Minibinder designs against an HTH iclR-type domain-containing protein

The target was the HTH iclR-type domain-containing protein from Candidatus Bathyarchaeota archaeon, or possibly one domain of it.

Target sequence: MAKILELLSDGKWHTLEEIQETTKLTKGSIMRVIQFLEEYGFVMSDEEERKIRLDEKVRKFLAQTVTS

Starting binder sequence: HVIGIIYYKIDLKTDQILEIKVKKAKKSSKKAKYLRKLAYALAYLALFKAKKAKKKPKKGKLTMEFKGHTFVITYERNKDGTLDIEIEVVN

Co-folded model of the target and the binder:
């Protein structure tokens, strides 16, 4: 999960091929993580172009400064 | 108005959840199930943030508005290598 989240953290669209090449994860592992993220609405999917990106509120959450 | 409080203890070495406690929950079975699933997923996002932090503060606080709910997430690193995460669903 962490490697996929790092790639998606730029808030840009990424293809499944890009994710596989960048993370070096198996297709099965990638699909399980994406299915988890989709189930909770953490990613948006473009099925026609086979690409995903983080939901904007999730991106903002991951980008926020941790306070104490 | 806090409608739910869920606590997680996670092993920072293995990323495994060691403990889950529901400290407060409202009685809406369908909505409560959804919010608990969402809190579970948010706990992993908080874990990711805590592990990525450059300075590794002992305590951290994060907030999120998502799907019409407000979440206040606090975490604390322990010397035994665990992370305590508390998620408050405010509304």
């Amino acid at each position: 999960m962490a490697k996929i989240l790092e790639l998606l953290s730029d808030g840009k669209w990424h293809t499944l091929e890009e994710i596989q090449e960048t993370t070096k994860l198996t297709k099965g592992s990638i699909m399980r993580v994406i299915q988890f993220l989709e189930e909770y609405g953490f990613v948006m999917s473009d099925e026609e172009e086979r690409k995903i990106r983080l939901d904007e509120k999730v991106r903002k959450f991951l980008a926020q400064t941790v306070t104490s | 108005h806090v409608i739910g409080i869920i606590y997680y203890k996670i092993d920072l070495k293995t990323d495994q959840i060691l403990e889950i406690k529901v400290k407060k929950a409202k009685k809406s079975s369908k909505k409560a199930k959804y919010l608990r699933k969402l809190a579970y997923a948010l706990a992993y996002l908080a874990l990711f943030k805590a592990k990525k932090a450059k300075k590794k503060p002992k305590k951290g606080k994060l907030t999120m508005e998502f799907k019409g709910h407000t979440f206040v997430i606090t975490y604390e690193r322990n010397k035994d290598g665990t992370l305590d995460i508390e998620i408050e669903v405010v509304n």

All structures and outcomes here were computed rather than measured, with each design judged by a score for its predicted interface.

1. The first design changed binder alanine 53 to serine, and predicted binding was essentially unchanged. Neither side chain made steady contact with the target from this loop position, so the added hydroxyl apparently had no partner there. The starting binder remained the parent sequence, meaning the best design so far and the basis for the next edit and comparison.

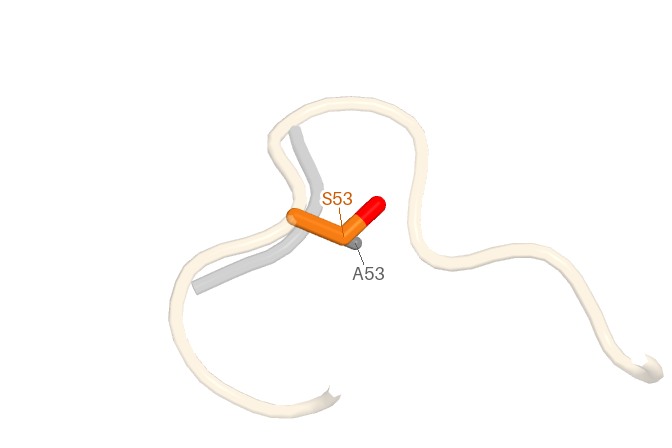
Alanine 53 to serine, with the old side chain gray and the new one orange; target residues, blue in close-ups, were too distant to draw. These views use one predicted model apiece and draw its polar contacts as dashes; some don't hold up in repeat predictions, and the text doesn't count them.

2. Editing leucine 38 to isoleucine, in the binder's helix, gave a design that ranked far better. Both isomers lay against target Tyr40 and Phe42, but their neighbors shifted. Binder Tyr34, Lys37 and Tyr40 gained contacts with target Tyr40, Phe36 and Met1, respectively, while binder Ala41 lost target Phe36 and Tyr40, and binder Phe48 lost target Leu62. Branching closer to the backbone may have seated the helix more favorably on this aromatic patch. This design became the parent sequence.

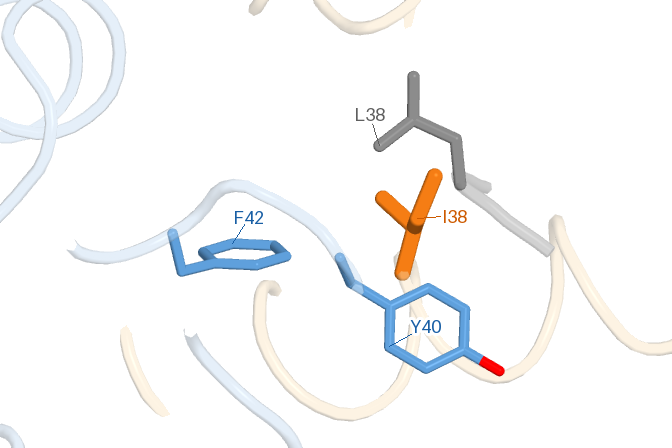
Leucine 38 to isoleucine, beside target Tyr40 and Phe42.

3. With lysine 37 changed to arginine in the same helix, predicted binding was greatly reduced. Lysine had rested on target Phe36 and Tyr40; arginine kept the latter and formed a salt bridge with target Glu39. Meanwhile, binder Tyr34 and Ile38 lost their contacts with the aromatic patch, although binder Ala41 regained some. The new charge pair probably could not repay the disturbed packing, and the edit was dropped.

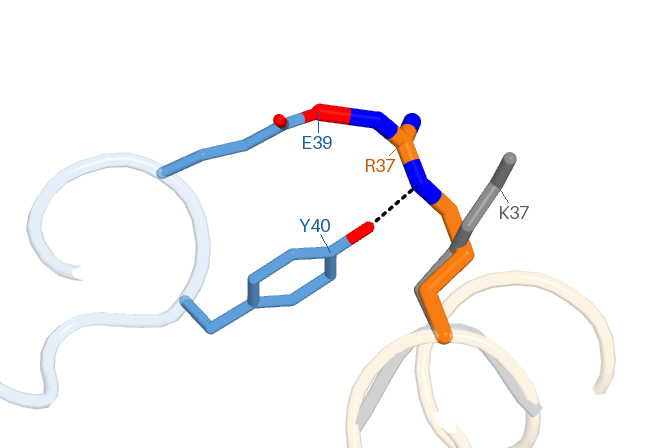
Lysine 37 to arginine near target Glu39 and Tyr40, with the old binder laid onto the new pose.

4. A design changing alanine 41 to phenylalanine was inferior by the score. At this helix position, alanine had touched only target Phe42, whereas the ring also reached Met1, Leu5, Phe36, Leu37 and Val58. However, binder Ile38, Tyr40 and Leu42 lost target Tyr40, Met1 and Phe42, respectively. The bulky ring may have made its contacts at the expense of its neighbors' fit. Alanine was retained.

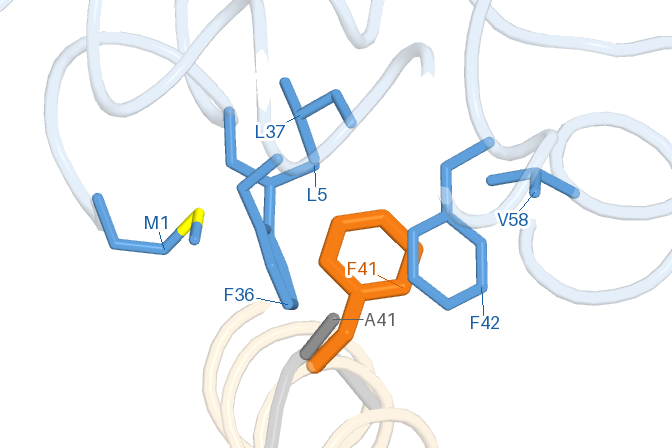
Alanine 41 to phenylalanine, among target Met1, Leu5, Phe36, Leu37, Phe42 and Val58.

5. Two edits came together, phenylalanine 48 to glutamate in the helix and phenylalanine 66 to glutamate in the third strand, and the design ranked far worse. In the parent sequence, Phe48 had met target Glu6, and Phe66 had covered target Gly41, Phe42, Lys57 and Val58. The variant could not be placed reliably on the target. Repulsion from target Glu6 and charge on a largely nonpolar patch were both plausible causes, but neither edit was isolated. Both were discarded.

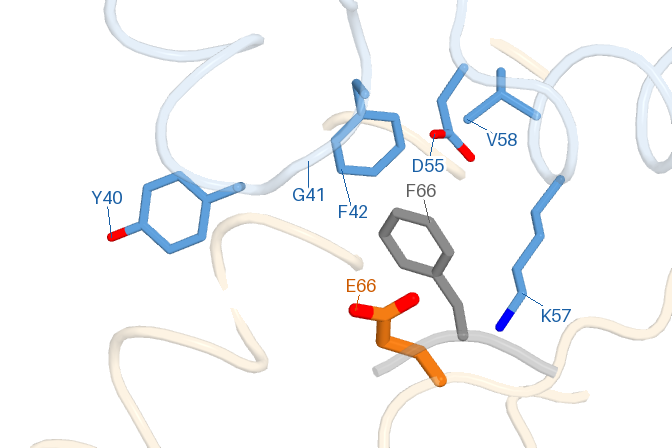
Phenylalanine 66 to glutamate near target Gly41, Phe42, Lys57 and Val58, with the variant laid onto the earlier design's pose.

6. Changing phenylalanine 66 to methionine left the ranking about level. Methionine kept target Phe42 but gave up Gly41, Lys57 and Val58, while binder Leu45 picked up target Val58 and binder Lys52 formed a hydrogen bond to target Ser9. A flexible nonpolar side chain seemed adequate here, perhaps helped by those adjustments. The parent sequence kept phenylalanine.

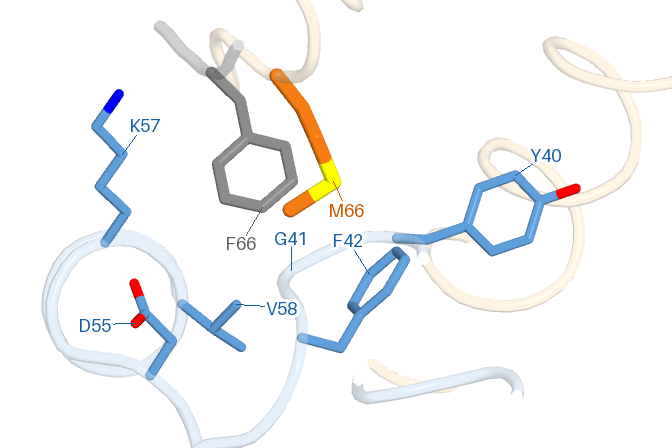
Phenylalanine 66 to methionine, near target Gly41, Phe42, Lys57 and Val58.

7. Predicted binding was reduced by editing tyrosine 44 to valine in the helix. Tyrosine had spanned target Met1, Ala2 and Leu5, but valine reached only the last two, and binder Leu45 lost target Phe61. Valine's shorter reach or its lower preference for helices might have accounted for the decline. The edit was not kept.

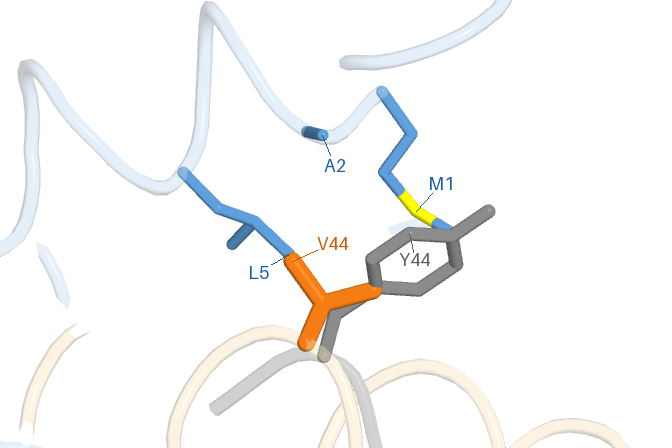
Tyrosine 44 to valine, facing target Met1, Ala2 and Leu5.

8. The design with leucine 45 changed to alanine ranked far worse. Leucine had extended from the helix into a hydrophobic cluster of target Leu5, Phe42, Phe61 and Leu62, of which alanine touched only Phe61. Binder Tyr44 also lost target Ala2 and Leu5. Shortening the side chain probably left a gap at the center of the interface, and leucine stayed.

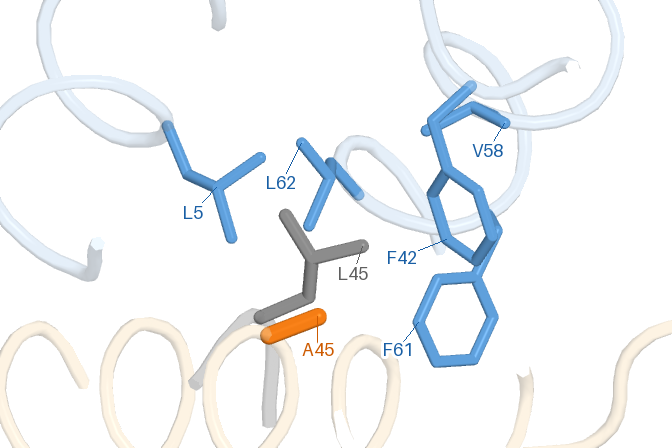
Leucine 45 to alanine, amid target Leu5, Phe42, Val58, Phe61 and Leu62.

9. When lysine 37 was edited to asparagine, predicted binding was improved. Asparagine preserved the packing against target Phe36 and Tyr40 and added a hydrogen bond to that tyrosine; binder Asp15 also came into contact with target Ala2. Unlike arginine, the compact amide appeared to supply a polar interaction without unsettling binder Ile38. This design, carrying Asn37 and Ile38, became the parent sequence.

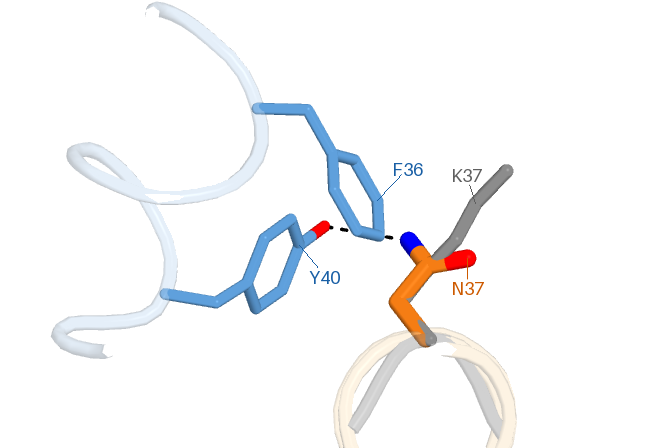
Lysine 37 to asparagine, beside target Phe36 and Tyr40.

10. Editing glutamate 65 to aspartate in the third strand made no appreciable difference to the score. Both acids only grazed target Lys57, so shortening the side chain while keeping its charge presumably altered little. The parent sequence stood.

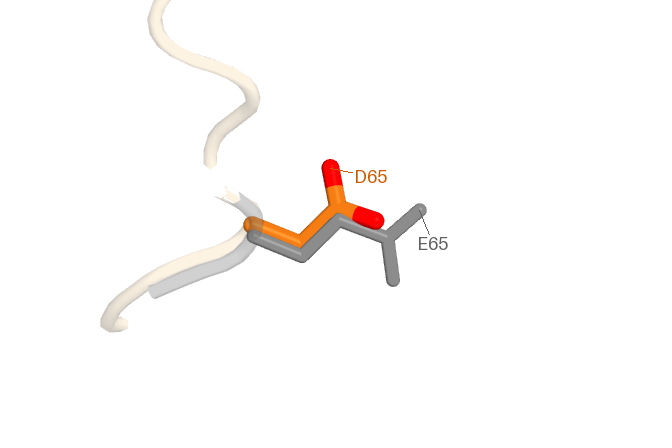
Glutamate 65 to aspartate, with no target residue near enough to draw.

11. A design changing tyrosine 44 to leucine ranked alongside the parent sequence. Tyrosine now touched target Met1 and Ala2, and leucine reached both as well as Leu5. Elsewhere, binder Phe48 gained target Ala2 and Leu5, but binder Leu45 lost target Phe61 and binder Asp15 approached the like charge of target Glu6. Together with the valine result, this suggested that reach or helix preference mattered more than aromaticity. Tyrosine was retained.

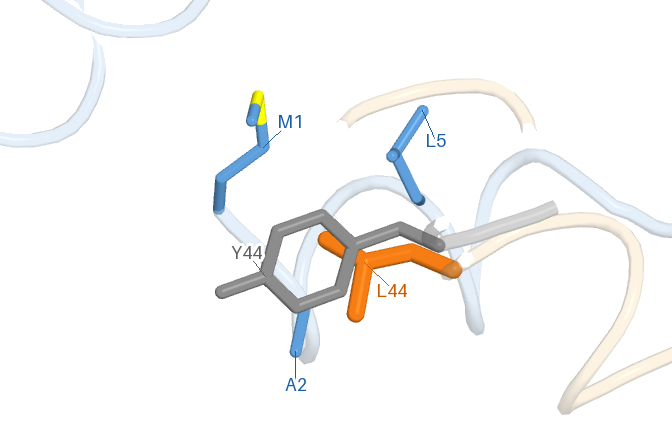
Tyrosine 44 to leucine, facing target Met1, Ala2 and Leu5.

12. Changing glycine 60 to isoleucine in the third strand produced a design far inferior by the score. Glycine had only brushed target Val66 and Thr67, and isoleucine brushed Thr67 alone. Further along, binder Lys61 and Thr63 lost their backbone hydrogen bonds to target Thr67 and Gln64, and binder Leu62 no longer lay against that glutamine. A bulky, less flexible residue probably disturbed the strand's pairing with the target's C-terminal tail. Glycine stayed.

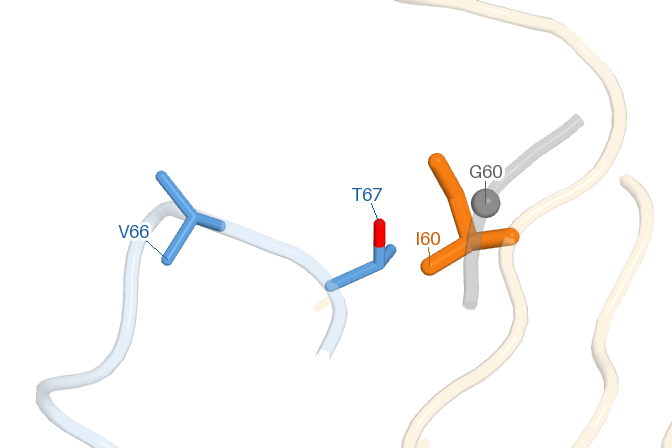
Glycine 60 to isoleucine, next to target Val66 and Thr67.

13. This design combined phenylalanine 48 to valine with valine 90 to glutamate, and it ranked better. In the helix, Phe48 had contacted target Glu6 and Ser9, whereas valine met Leu5 and Glu6. Binder Lys49 gained target Val66, and binder Lys52 formed a hydrogen bond to target Ser9. Position 90, in the fifth strand, had no lasting target contact in either form. The smaller residue at 48 may have let the helix settle, but the edits were never tested separately. Both entered the parent sequence.

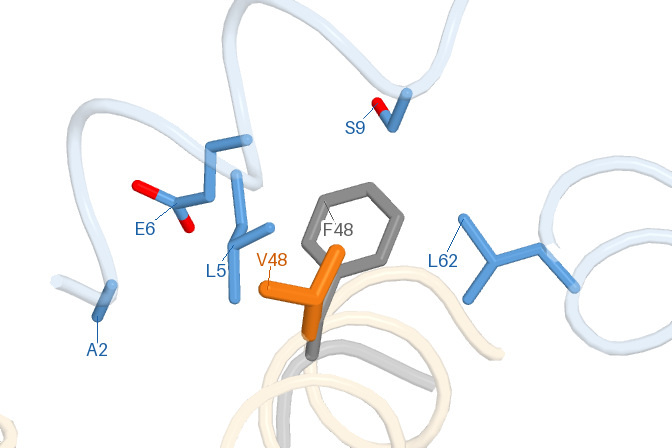
Phenylalanine 48 to valine, near target Ala2, Leu5, Glu6, Ser9 and Leu62.

14. Predicted binding was about the same after editing threonine 63 to lysine and isoleucine 87 to valine. Position 63 kept its hydrogen bond to target Gln64, as expected for a bond made by the third strand's backbone. Position 87, in the fifth strand, had no steady target partner before or after. Binder Leu42 gained target Phe61 without evident benefit, and neither edit was carried forward.

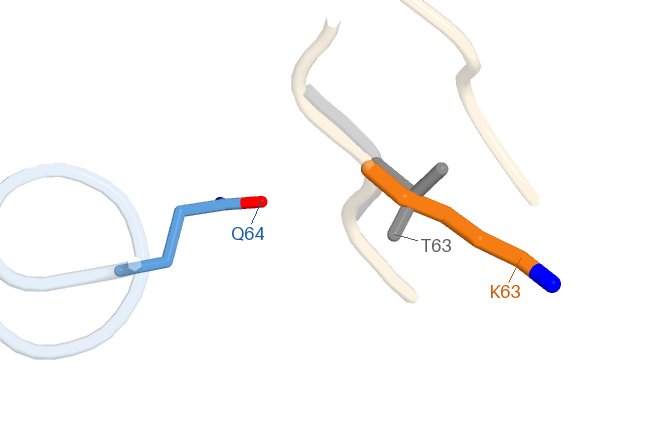
Threonine 63 to lysine, beside target Gln64.

15. Pairing tyrosine 7 to phenylalanine with isoleucine 73 to valine gave a design comparable by the score. Neither ring at position 7, in the first strand, engaged the target steadily, while both residues at 73, in the fourth strand, touched target Phe61. Binder Leu42 exchanged target Phe42 for Phe61, possibly an even hydrophobic trade. The parent sequence was retained.

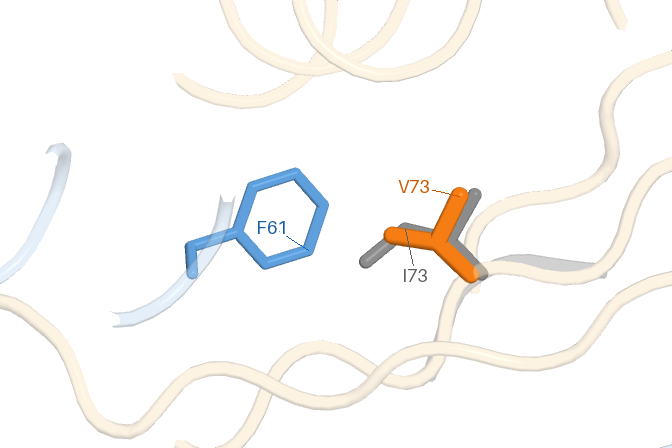
Isoleucine 73 to valine in the paired design, beside target Phe61.

16. On its own, isoleucine 73 to valine also left predicted binding essentially unchanged. Valine still met target Phe61, binder Leu42 gained the same ring, and binder Phe66 lost target Val58. Isoleucine's extra carbon therefore seemed dispensable, though removing it brought no advantage, and the edit was not adopted.

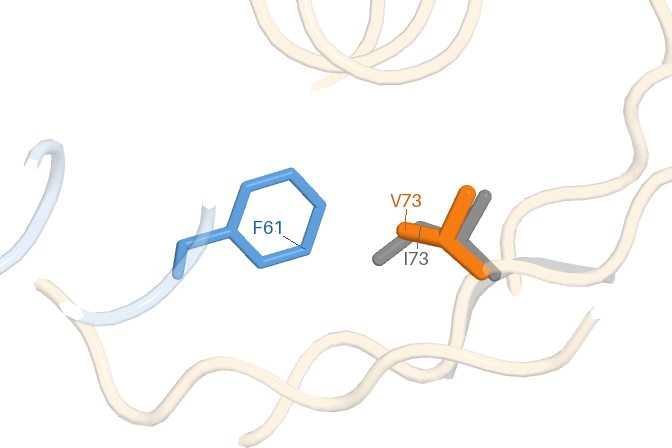
Isoleucine 73 to valine alone, beside target Phe61.

The best design overall was design 13, which ranked far better than the start and had a confidently predicted interface. It carried lysine 37 to asparagine, leucine 38 to isoleucine, phenylalanine 48 to valine and valine 90 to glutamate.

Final binder sequence: HVIGIIYYKIDLKTDQILEIKVKKAKKSSKKAKYLRNIAYALAYLALVKAKKAKKKPKKGKLTMEFKGHTFVITYERNKDGTLDIEIEVEN

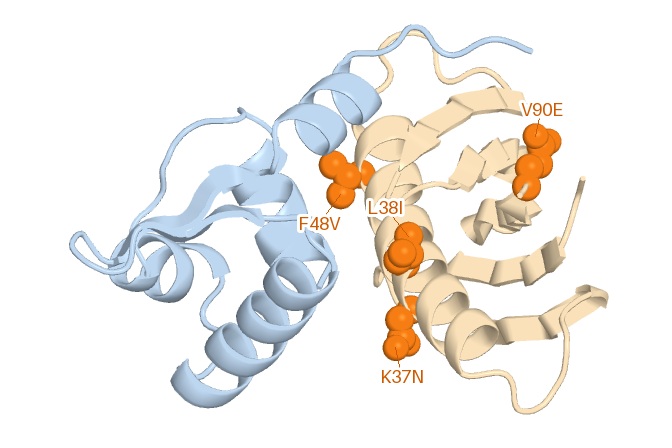
The final complex, with the target pale blue, the binder pale orange and side chains that differ from the start as orange spheres.

The predictions favored a binder helix fitted closely to the target's hydrophobic face. At its center, binder position 45 needed a substantial nonpolar side chain such as leucine, reaching target Leu5, Phe42, Val58, Phe61 and Leu62. The target's Phe36, Tyr40 and Phe42 were best served by a short hydrogen-bonding residue at binder position 37, isoleucine at 38 and a small residue at 41. Tyrosine or leucine suited binder position 44, and valine was favored at 48, at least alongside Glu90.

On the binder's sheet, the predictions accepted phenylalanine or methionine at 66 and isoleucine or valine at 73. They favored glycine at 60, with the backbone at 61 and 63 hydrogen-bonded to the target's tail. The binder choices they disfavored were arginine at 37, bulk at 41 or 60, valine at 44, alanine at 45, and glutamates at 48 and 66 together.